# Redesigning a minibinder against an SCP2 sterol-binding domain

The target was an SCP2 sterol-binding domain-containing protein from an Anaerolineales bacterium, possibly represented by a single domain: MAFFRTTKQLYVVVEQLFFRIMEEDARAGEAMASSRMLVHMQTTEPEGLIVINGRVQPVRFLFGVNESSPDLQVTLSGDALHQILLGELGLRQAMSLKQLQVKGPIFKMMLLLPLFQHTQRIYPTILREQGLR

The starting design was an 81-residue minibinder: MSKKLRDKMNDFIDFVLEQIYEHPEDFGGVRDVLLAFNDIKYVIMDLALEKDKKEVLEALEKNRKRLIKAYKEAMKELAKQ

This is the structural model for those sequences.
């Protein structure tokens, strides 16, 4: 059984996580906007689209809305995303195992680090608030 | 500096080095190399213990120079083709 049972559940969790990160570390948002990068995170099981728009200040997050041609398209399952956000699956490991597929200039994956730096600490709290842990 | 932090830094740096060697044309110049490096530095410095920060900064500076050198060499090789 996939960890996220519905696309709505996935979107709520990720939105709350990103919002909490931005509140706790303003530098994360500033770094994302400085990157000028737009990222599509395409998920499976459940199917979803998460857009991280660093081409605007402040950075904008969109859920289920397919806008603009991205600099990076990242494809992964909900379970792979869950493991990455827990810090249990590394970025490079996920790519090597083909659990994370990247289309676009791969070095730009490093430009996501400021947004994802604190997920291991914050994500479990978000899960508890949503009744998932 | 702890082994865990050193390994994390090296993993990030090696990732960028691999991209420099395999796809130097994906970078829009030294600026893109430095943009990636600066985000690595941000993460590594945030994790570093205060007592280790001088040592960590020295290691980061060495890696910054290493990345720039690798990129310039890769671009010279690309230009020969």
């Amino acid at each position: 059984m996939a960890f996220f049972r519905t696309t709505k559940q996935l979107y709520v969790v990720v939105e709350q996580l990103f919002f909490r990160i931005m509140e706790e570390d303003a530098r994360a948002g500033e770094a994302m906007a400085s990157s000028r990068m737009l990222v599509h995170m395409q998920t499976t099981e459940p199917e979803g689209l998460i857009v991280i728009n660093g081409r605007v200040q402040p950075v904008r997050f969109l859920f289920g809305v397919n806008e603009s041609s991205p600099d990076l398209q990242v494809t992964l399952s909900g379970d792979a995303l869950h493991q990455i956000l827990l810090g249990e699956l590394g970025l490079r490991q996920a790519m090597s195992l083909k659990q994370l597929q990247v289309k676009g200039p791969i070095f730009k994956m490093m430009l996501l680090l400021p947004l994802f730096q604190h997920t291991q600490r914050i994500y479990p709290t978000i899960l508890r608030e949503q009744g998932l842990r | 500096m702890s082994k865990k932090l050193r390994d994390k830094m090296n993993d990030f740096i090696d990732f960028v080095l691999e991209q420099i060697y395999e796809h130097p044309e994906d970078f829009g110049g030294v600026r893109d190399v430095l943009l990636a490096f600066n985000d690595i530095k941000y993460v590594i410095m945030d994790l570093a213990l205060e007592k280790d920060k001088k040592e960590v900064l020295e290691a980061l500076e060495k890696n910054r120079k290493r990345l720039i050198k690798a990129y310039k060499e890769a671009m010279k090789e690309l230009a020969k083709q």

The target site was largely helical. Pro105, Ile106, Phe107, Met110, Leu111, Leu113 and Pro114 formed a hydrophobic patch, accompanied by the polar residues Asp25, Arg27, Arg92, Gln117 and His118. The binder met this surface with its first two helices and their connecting loop.

Nothing was measured in a laboratory; all structures and binding effects were computed. Each candidate was built from, and compared with, the best design so far, called the incumbent.

## 1. Asp26 to Ile and Asp39 to Asn

Replacing binder Asp26 with Ile and Asp39 with Asn was predicted to be harmful. In the loop, Ile26 lay against target Pro105 and Phe107, as the aspartate had. On helix 2, Asn39 kept target Leu111 but lost Pro114, while binder Asp11 lost a backbone hydrogen bond to target Arg92. Neither replacement could be blamed alone, and the starting design remained the incumbent.

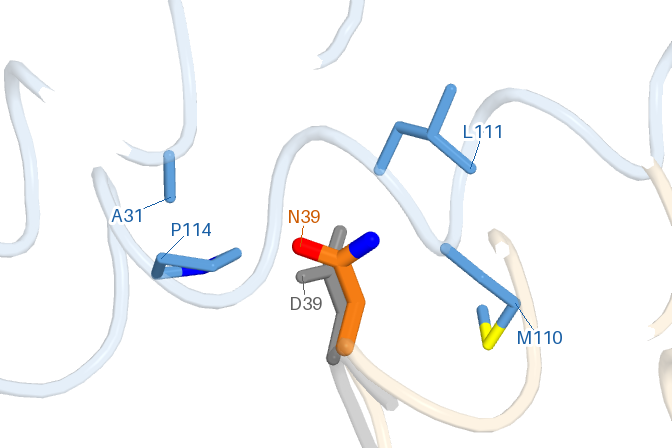
Binder Asp39 (gray, the old side chain) to Asn (orange, the new), with target Ala31, Met110, Leu111 and Pro114 in blue. Each close-up shows one of several predicted models, with close polar atoms joined by dashes; the discussion ignores those that don't recur across predictions.

## 2. Phe12 to Tyr and Leu47 to Asp

With Phe12 to Tyr and Leu47 to Asp, computed binding went up, making this candidate the incumbent. Tyr12 on helix 1 preserved the packing against target Met110 and Leu113. On helix 2, Leu47 had lacked a steady partner, whereas Asp47 hydrogen-bonded to target Gln117. Binder Val43 gained a backbone hydrogen bond to that glutamine, binder Asp46 switched from it to target His118, and binder Val16 left target Met110. The new polar contacts may explain the gain, although neither replacement was tested alone.

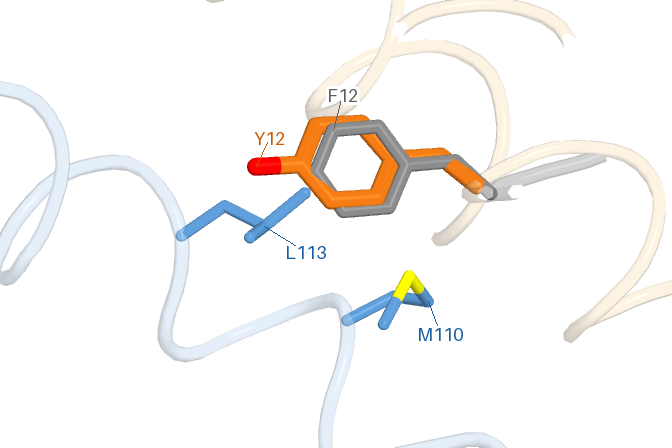
Binder Phe12 to Tyr, beside target Met110 and Leu113.

## 3. Tyr12 to Asp

Tyr12 to Asp was predicted to be harmless but brought no gain, so tyrosine stayed. The aspartate retained target Met110, lost Leu113 and formed a salt bridge with Arg92, which lost its bridge to binder Glu18. Binder Asp46 also regained its hydrogen bond to target Gln117. These exchanges apparently balanced out.

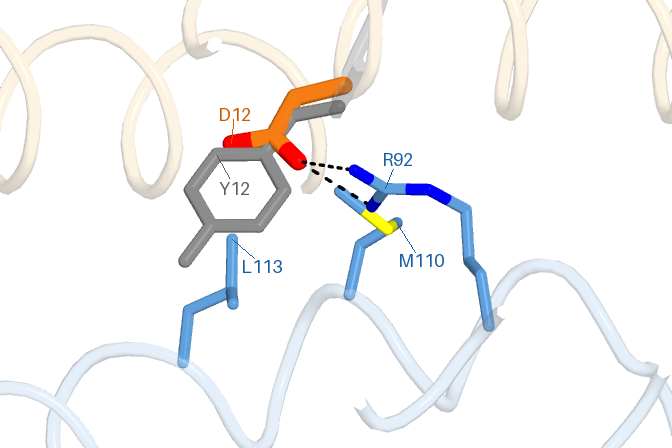
Binder Tyr12 to Asp, with target Arg92, Met110 and Leu113.

## 4. Ala36 to Trp

Ala36 to Trp sent computed binding sharply down and was discarded. The alanine on helix 2 had only grazed target Phe107, Met110 and Leu111. The candidate could not be placed reliably on the target, so its contacts were unknown; plausibly, the indole ring was too large for the space.

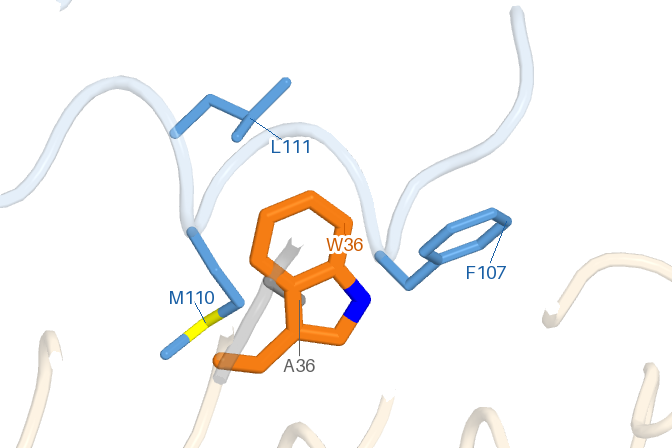
Binder Ala36 to Trp, with target Phe107, Met110 and Leu111.

## 5. Gln19 to Phe

On helix 1, Gln19 to Phe was predicted to be very harmful, and the incumbent stood. Both side chains rested against target Ile106 and Phe107, and binder Asp46 even gained a hydrogen bond to target Gln117. The contacts did not explain the loss. Hydrophobic neighbors were evidently no guarantee that an aromatic ring would suit the position.

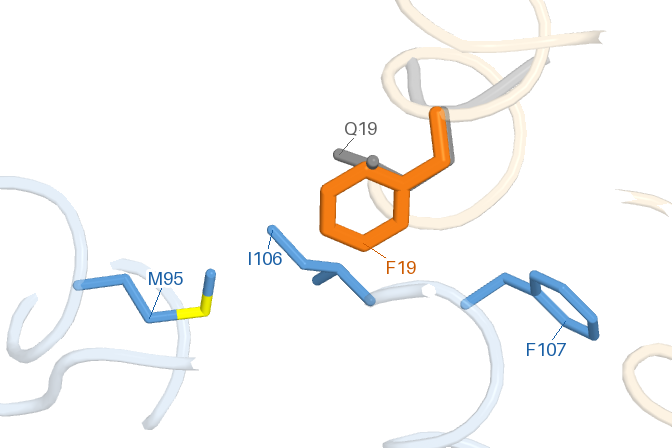
Binder Gln19 to Phe, near target Met95, Ile106 and Phe107.

## 6. Tyr42 to Trp

Tyr42 to Trp left computed binding about level and was not kept. The tyrosine on helix 2 had hydrogen-bonded to target Asp25 and leaned on Arg27 and Pro114. Tryptophan gave up the hydrogen bond but touched all of these residues and target Gln117, so its broader surface may have compensated.

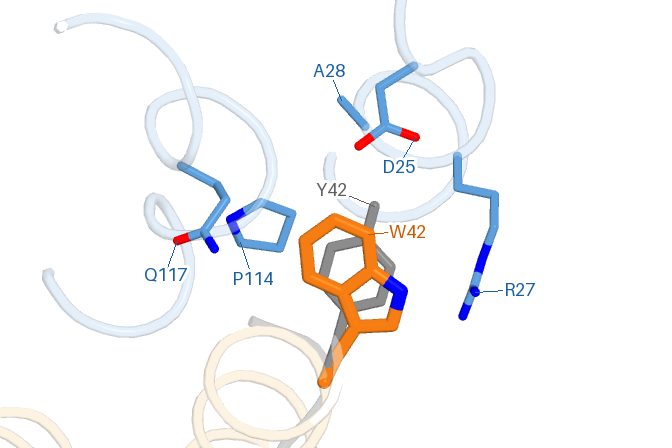
Binder Tyr42 to Trp, among target Asp25, Arg27, Pro114 and Gln117.

## 7. Ile40 to Gly

After Ile40 to Gly, computed binding went down, so isoleucine was retained. It had packed against target Met110, whereas glycine scarcely reached Met110 or Leu113. Binder Val16 and Ala36 picked up contact with the methionine, but binder Val43 and Asp47 lost their hydrogen bonds to target Gln117. Glycine, a poor helix former, may have loosened helix 2 as well as removing packing surface.

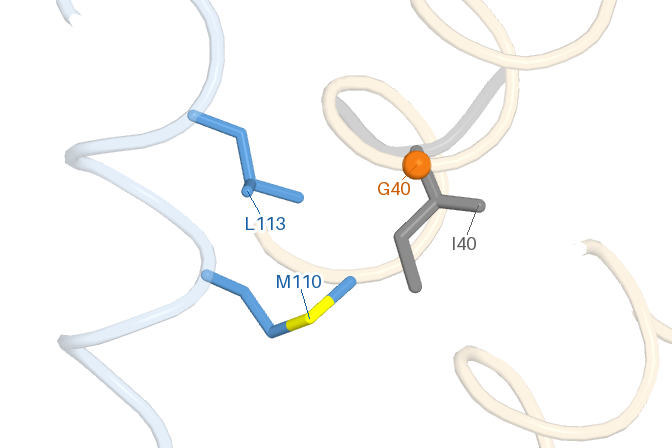
Binder Ile40 to Gly, with target Met110 and Leu113.

## 8. Asp39 to Ala

Asp39 to Ala was predicted to be helpful and entered the incumbent. Alanine kept the contacts with target Leu111 and Pro114, and binder Asp46 recovered its hydrogen bond to target Gln117. A methyl group probably suited these nonpolar neighbors better than a carboxylate, which is costly to strip of water. The asparagine in candidate 1 had also removed the charge, but remained polar and came with another replacement.

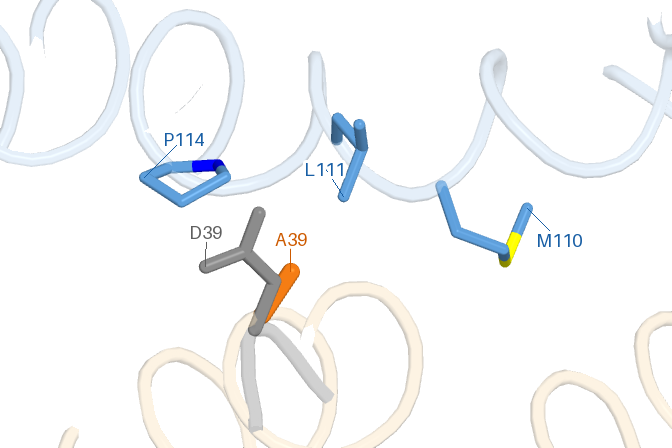
Binder Asp39 to Ala, beside target Met110, Leu111 and Pro114.

## 9. Asn63 to His

Asn63 to His made little difference to computed binding, and the incumbent was unchanged. The position lay on helix 3, where neither side chain had a lasting contact with the target.

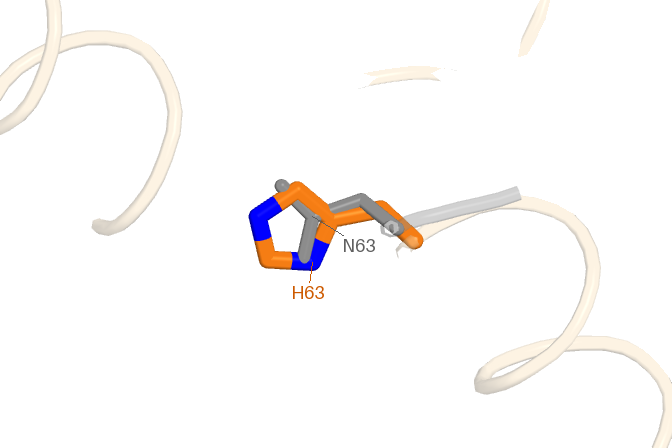
Binder Asn63 to His, with no target residue near enough to draw.

## 10. Asp26 to Phe and Val43 to Gln

Together, Asp26 to Phe and Val43 to Gln were predicted to be strongly harmful, and both were dropped. Phe26 still met target Pro105 and Phe107. On helix 2, Gln43 still met target Leu113 and Gln117, but the hydrogen bonds to Gln117 from binder positions 43 and 47 disappeared. The damage could have come from that disruption, from the ring in the loop, or from both.

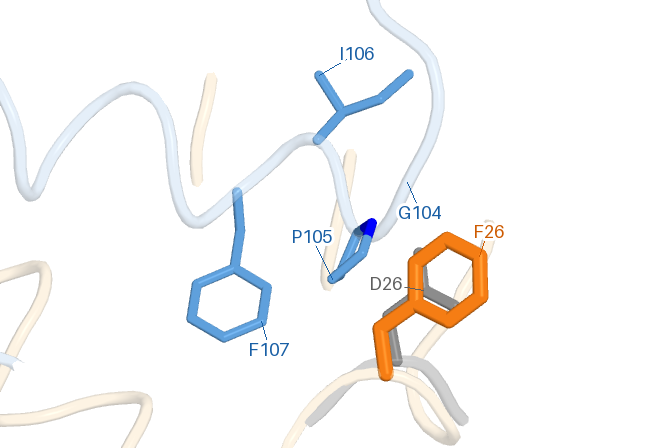
Binder Asp26 to Phe, near target Pro105, Ile106 and Phe107.

## 11. Asp26 to Trp and Phe27 to Ile

The loop replacements Asp26 to Trp and Phe27 to Ile drove computed binding far down and were rejected. Trp26 held target Pro105 but lost Phe107, which binder Ile27 still touched and binder Phe15 newly reached. Binder Asp46 lost its hydrogen bond to target His118. Like the earlier pairs, this one suggested that position 26 was ill suited to hydrophobic side chains, without isolating the effect.

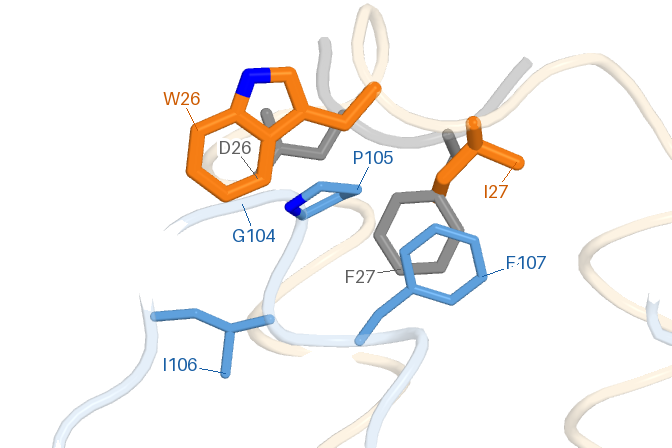
Binder Asp26 to Trp and Phe27 to Ile, with target Gly104, Pro105, Ile106 and Phe107.

## 12. Ala36 to Lys and Asp46 to Ser

Ala36 to Lys with Asp46 to Ser was predicted to be very harmful, leaving the incumbent in place. No dependable bound arrangement emerged. Asp46 on helix 2 had formed a salt bridge with target Arg27 and hydrogen bonds with Gln117 and His118. Serine could not supply that bridge, while lysine brought a long, charged chain to a position facing the hydrophobic patch. Either might have contributed.

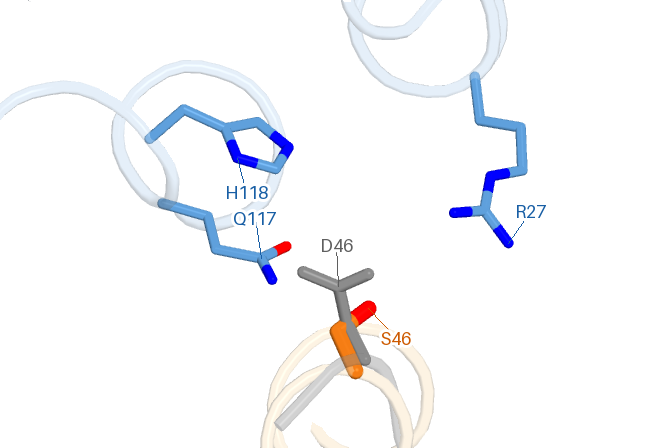
Binder Asp46 to Ser, with target Arg27, Gln117 and His118.

## 13. Leu35 to Asp and Asp46 to Ser

Pairing Leu35 to Asp with Asp46 to Ser was predicted to be harmless, though it did not displace the incumbent. Position 35 on helix 2 merely brushed target Leu111 before and after. Ser46 kept the hydrogen bond to target Gln117 but lost Arg27 and His118; the glutamine also gained packing from binder Tyr42 and lost its bond to binder Asp47. Since serine was tolerated here, lysine became the likelier cause of the decline in candidate 12.

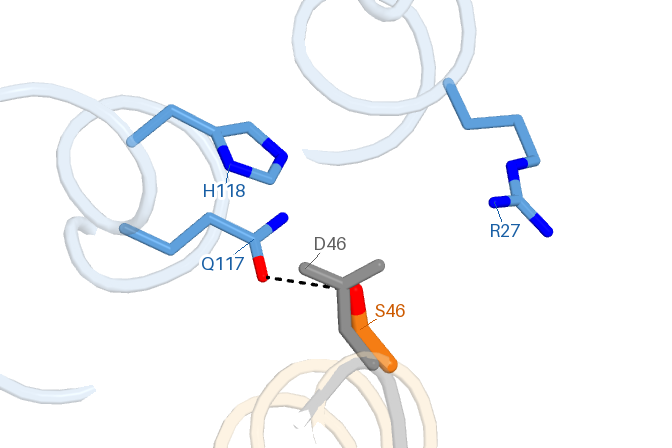
Binder Asp46 to Ser, near target Arg27, Gln117 and His118.

## 14. Phe27 to Tyr and Ala36 to Glu

With Phe27 to Tyr and Ala36 to Glu, computed binding went steeply down, and neither was kept. Tyr27 preserved the contact with target Phe107, while Glu36 pressed against target Phe107 and Met110. Burying a charge there seemed the likelier fault, although the added tyrosine hydroxyl could not be excluded.

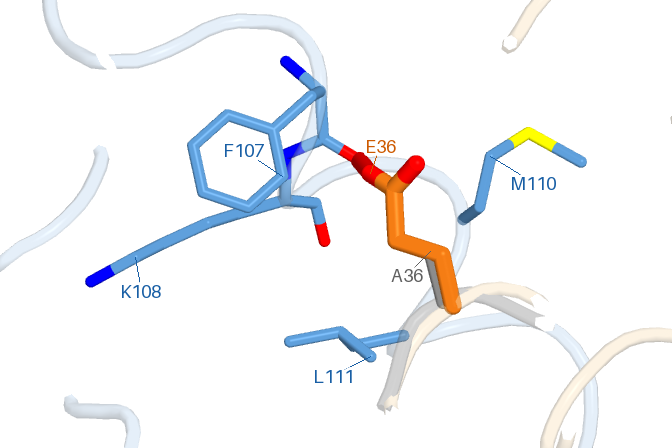
Binder Ala36 to Glu, among target Phe107, Lys108, Met110 and Leu111.

## 15. Ala36 to Val and Asp47 to Asn

Ala36 to Val with Asp47 to Asn was predicted to be helpful, and both were carried forward. Valine packed against target Phe107, Met110 and Leu111, which alanine had hardly reached, and Asn47 maintained the hydrogen bond to target Gln117. Binder Leu35 gained target Ser34 and Ser35, and binder Val43 gained target Pro114. In exchange, binder Ile40 lost target Met110, and binder Asp46 lost target Arg27 and His118. Valine plausibly filled a small nonpolar space unsuited to great bulk or charge, though its contribution was not separated from the asparagine's.

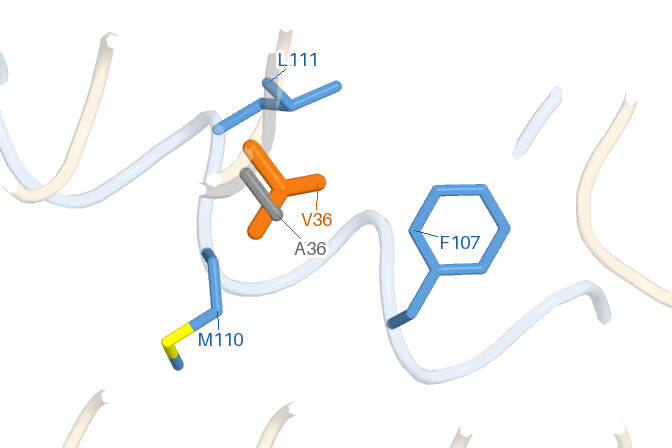
Binder Ala36 to Val, with target Phe107, Met110 and Leu111.

## 16. Glu18 to Ala and Leu35 to Ala

Glu18 to Ala and Leu35 to Ala brought computed binding down, so the incumbent held. On helix 1, Ala18 lost the salt bridge to target Arg92. Binder Ala35 lost target Ser34 and Ser35 and only skimmed Leu111, while binder Val43 left target Pro114. A backbone hydrogen bond between binder Asp11 and target Arg92 and a salt bridge between binder Asp46 and target Arg27 returned, apparently without making up the difference.

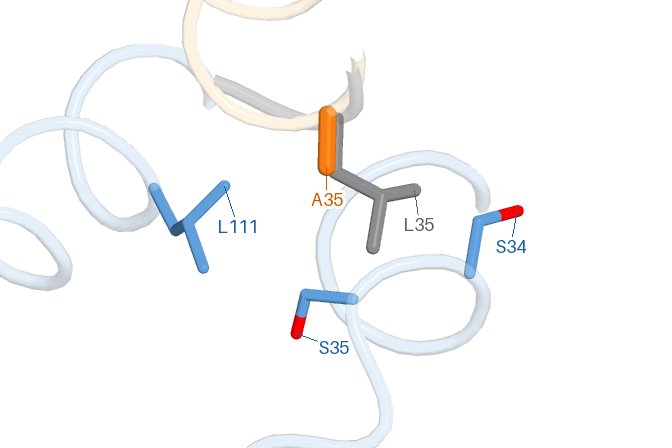
Binder Leu35 to Ala, near target Ser34, Ser35 and Leu111.

## The resulting design and the target's preferences

Candidate 15 was the best overall, with a confidently modelled interface and computed binding far above that of the starting design. It carried Phe12 to Tyr, Ala36 to Val, Asp39 to Ala and Leu47 to Asn.

Its sequence was: MSKKLRDKMNDYIDFVLEQIYEHPEDFGGVRDVLLVFNAIKYVIMDNALEKDKKEVLEALEKNRKRLIKAYKEAMKELAKQ

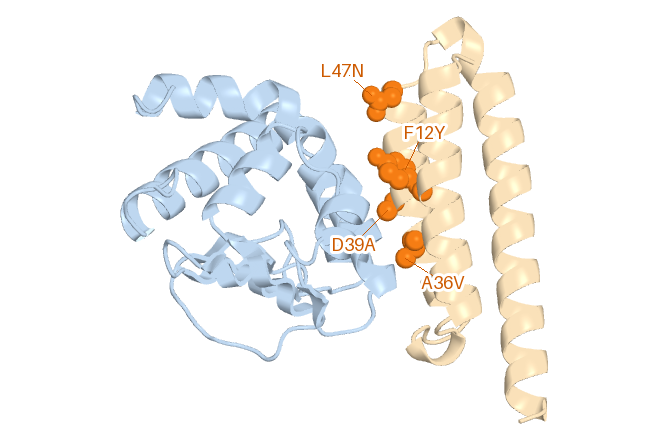
The final complex, with the target pale blue, the binder pale orange and side chains that differ from the start as orange spheres.

The predictions favored compact nonpolar side chains against the target's hydrophobic patch, as in binder Val36, Ala39 and Val43, along with isoleucine over glycine at position 40. Binder Tyr12, Phe15, Phe27, Leu35 and Tyr42 supplied the surrounding packing, although position 12 tolerated aspartate, position 42 tolerated tryptophan and Phe15 was never varied. At the polar margins, the favored design placed acidic Asp11 and Glu18 against target Arg92, and hydrogen-bonding side chains at positions 46 and 47 against target Gln117.

The predictions most clearly disfavored tryptophan at binder position 36 and phenylalanine in place of Gln19. Paired replacements argued more tentatively against charge at 36, hydrophobic residues at 26, glutamine at 43, and trimming both 18 and 35 to alanine. Overall, they favored a close nonpolar fit at the center with the polar residues around it preserved.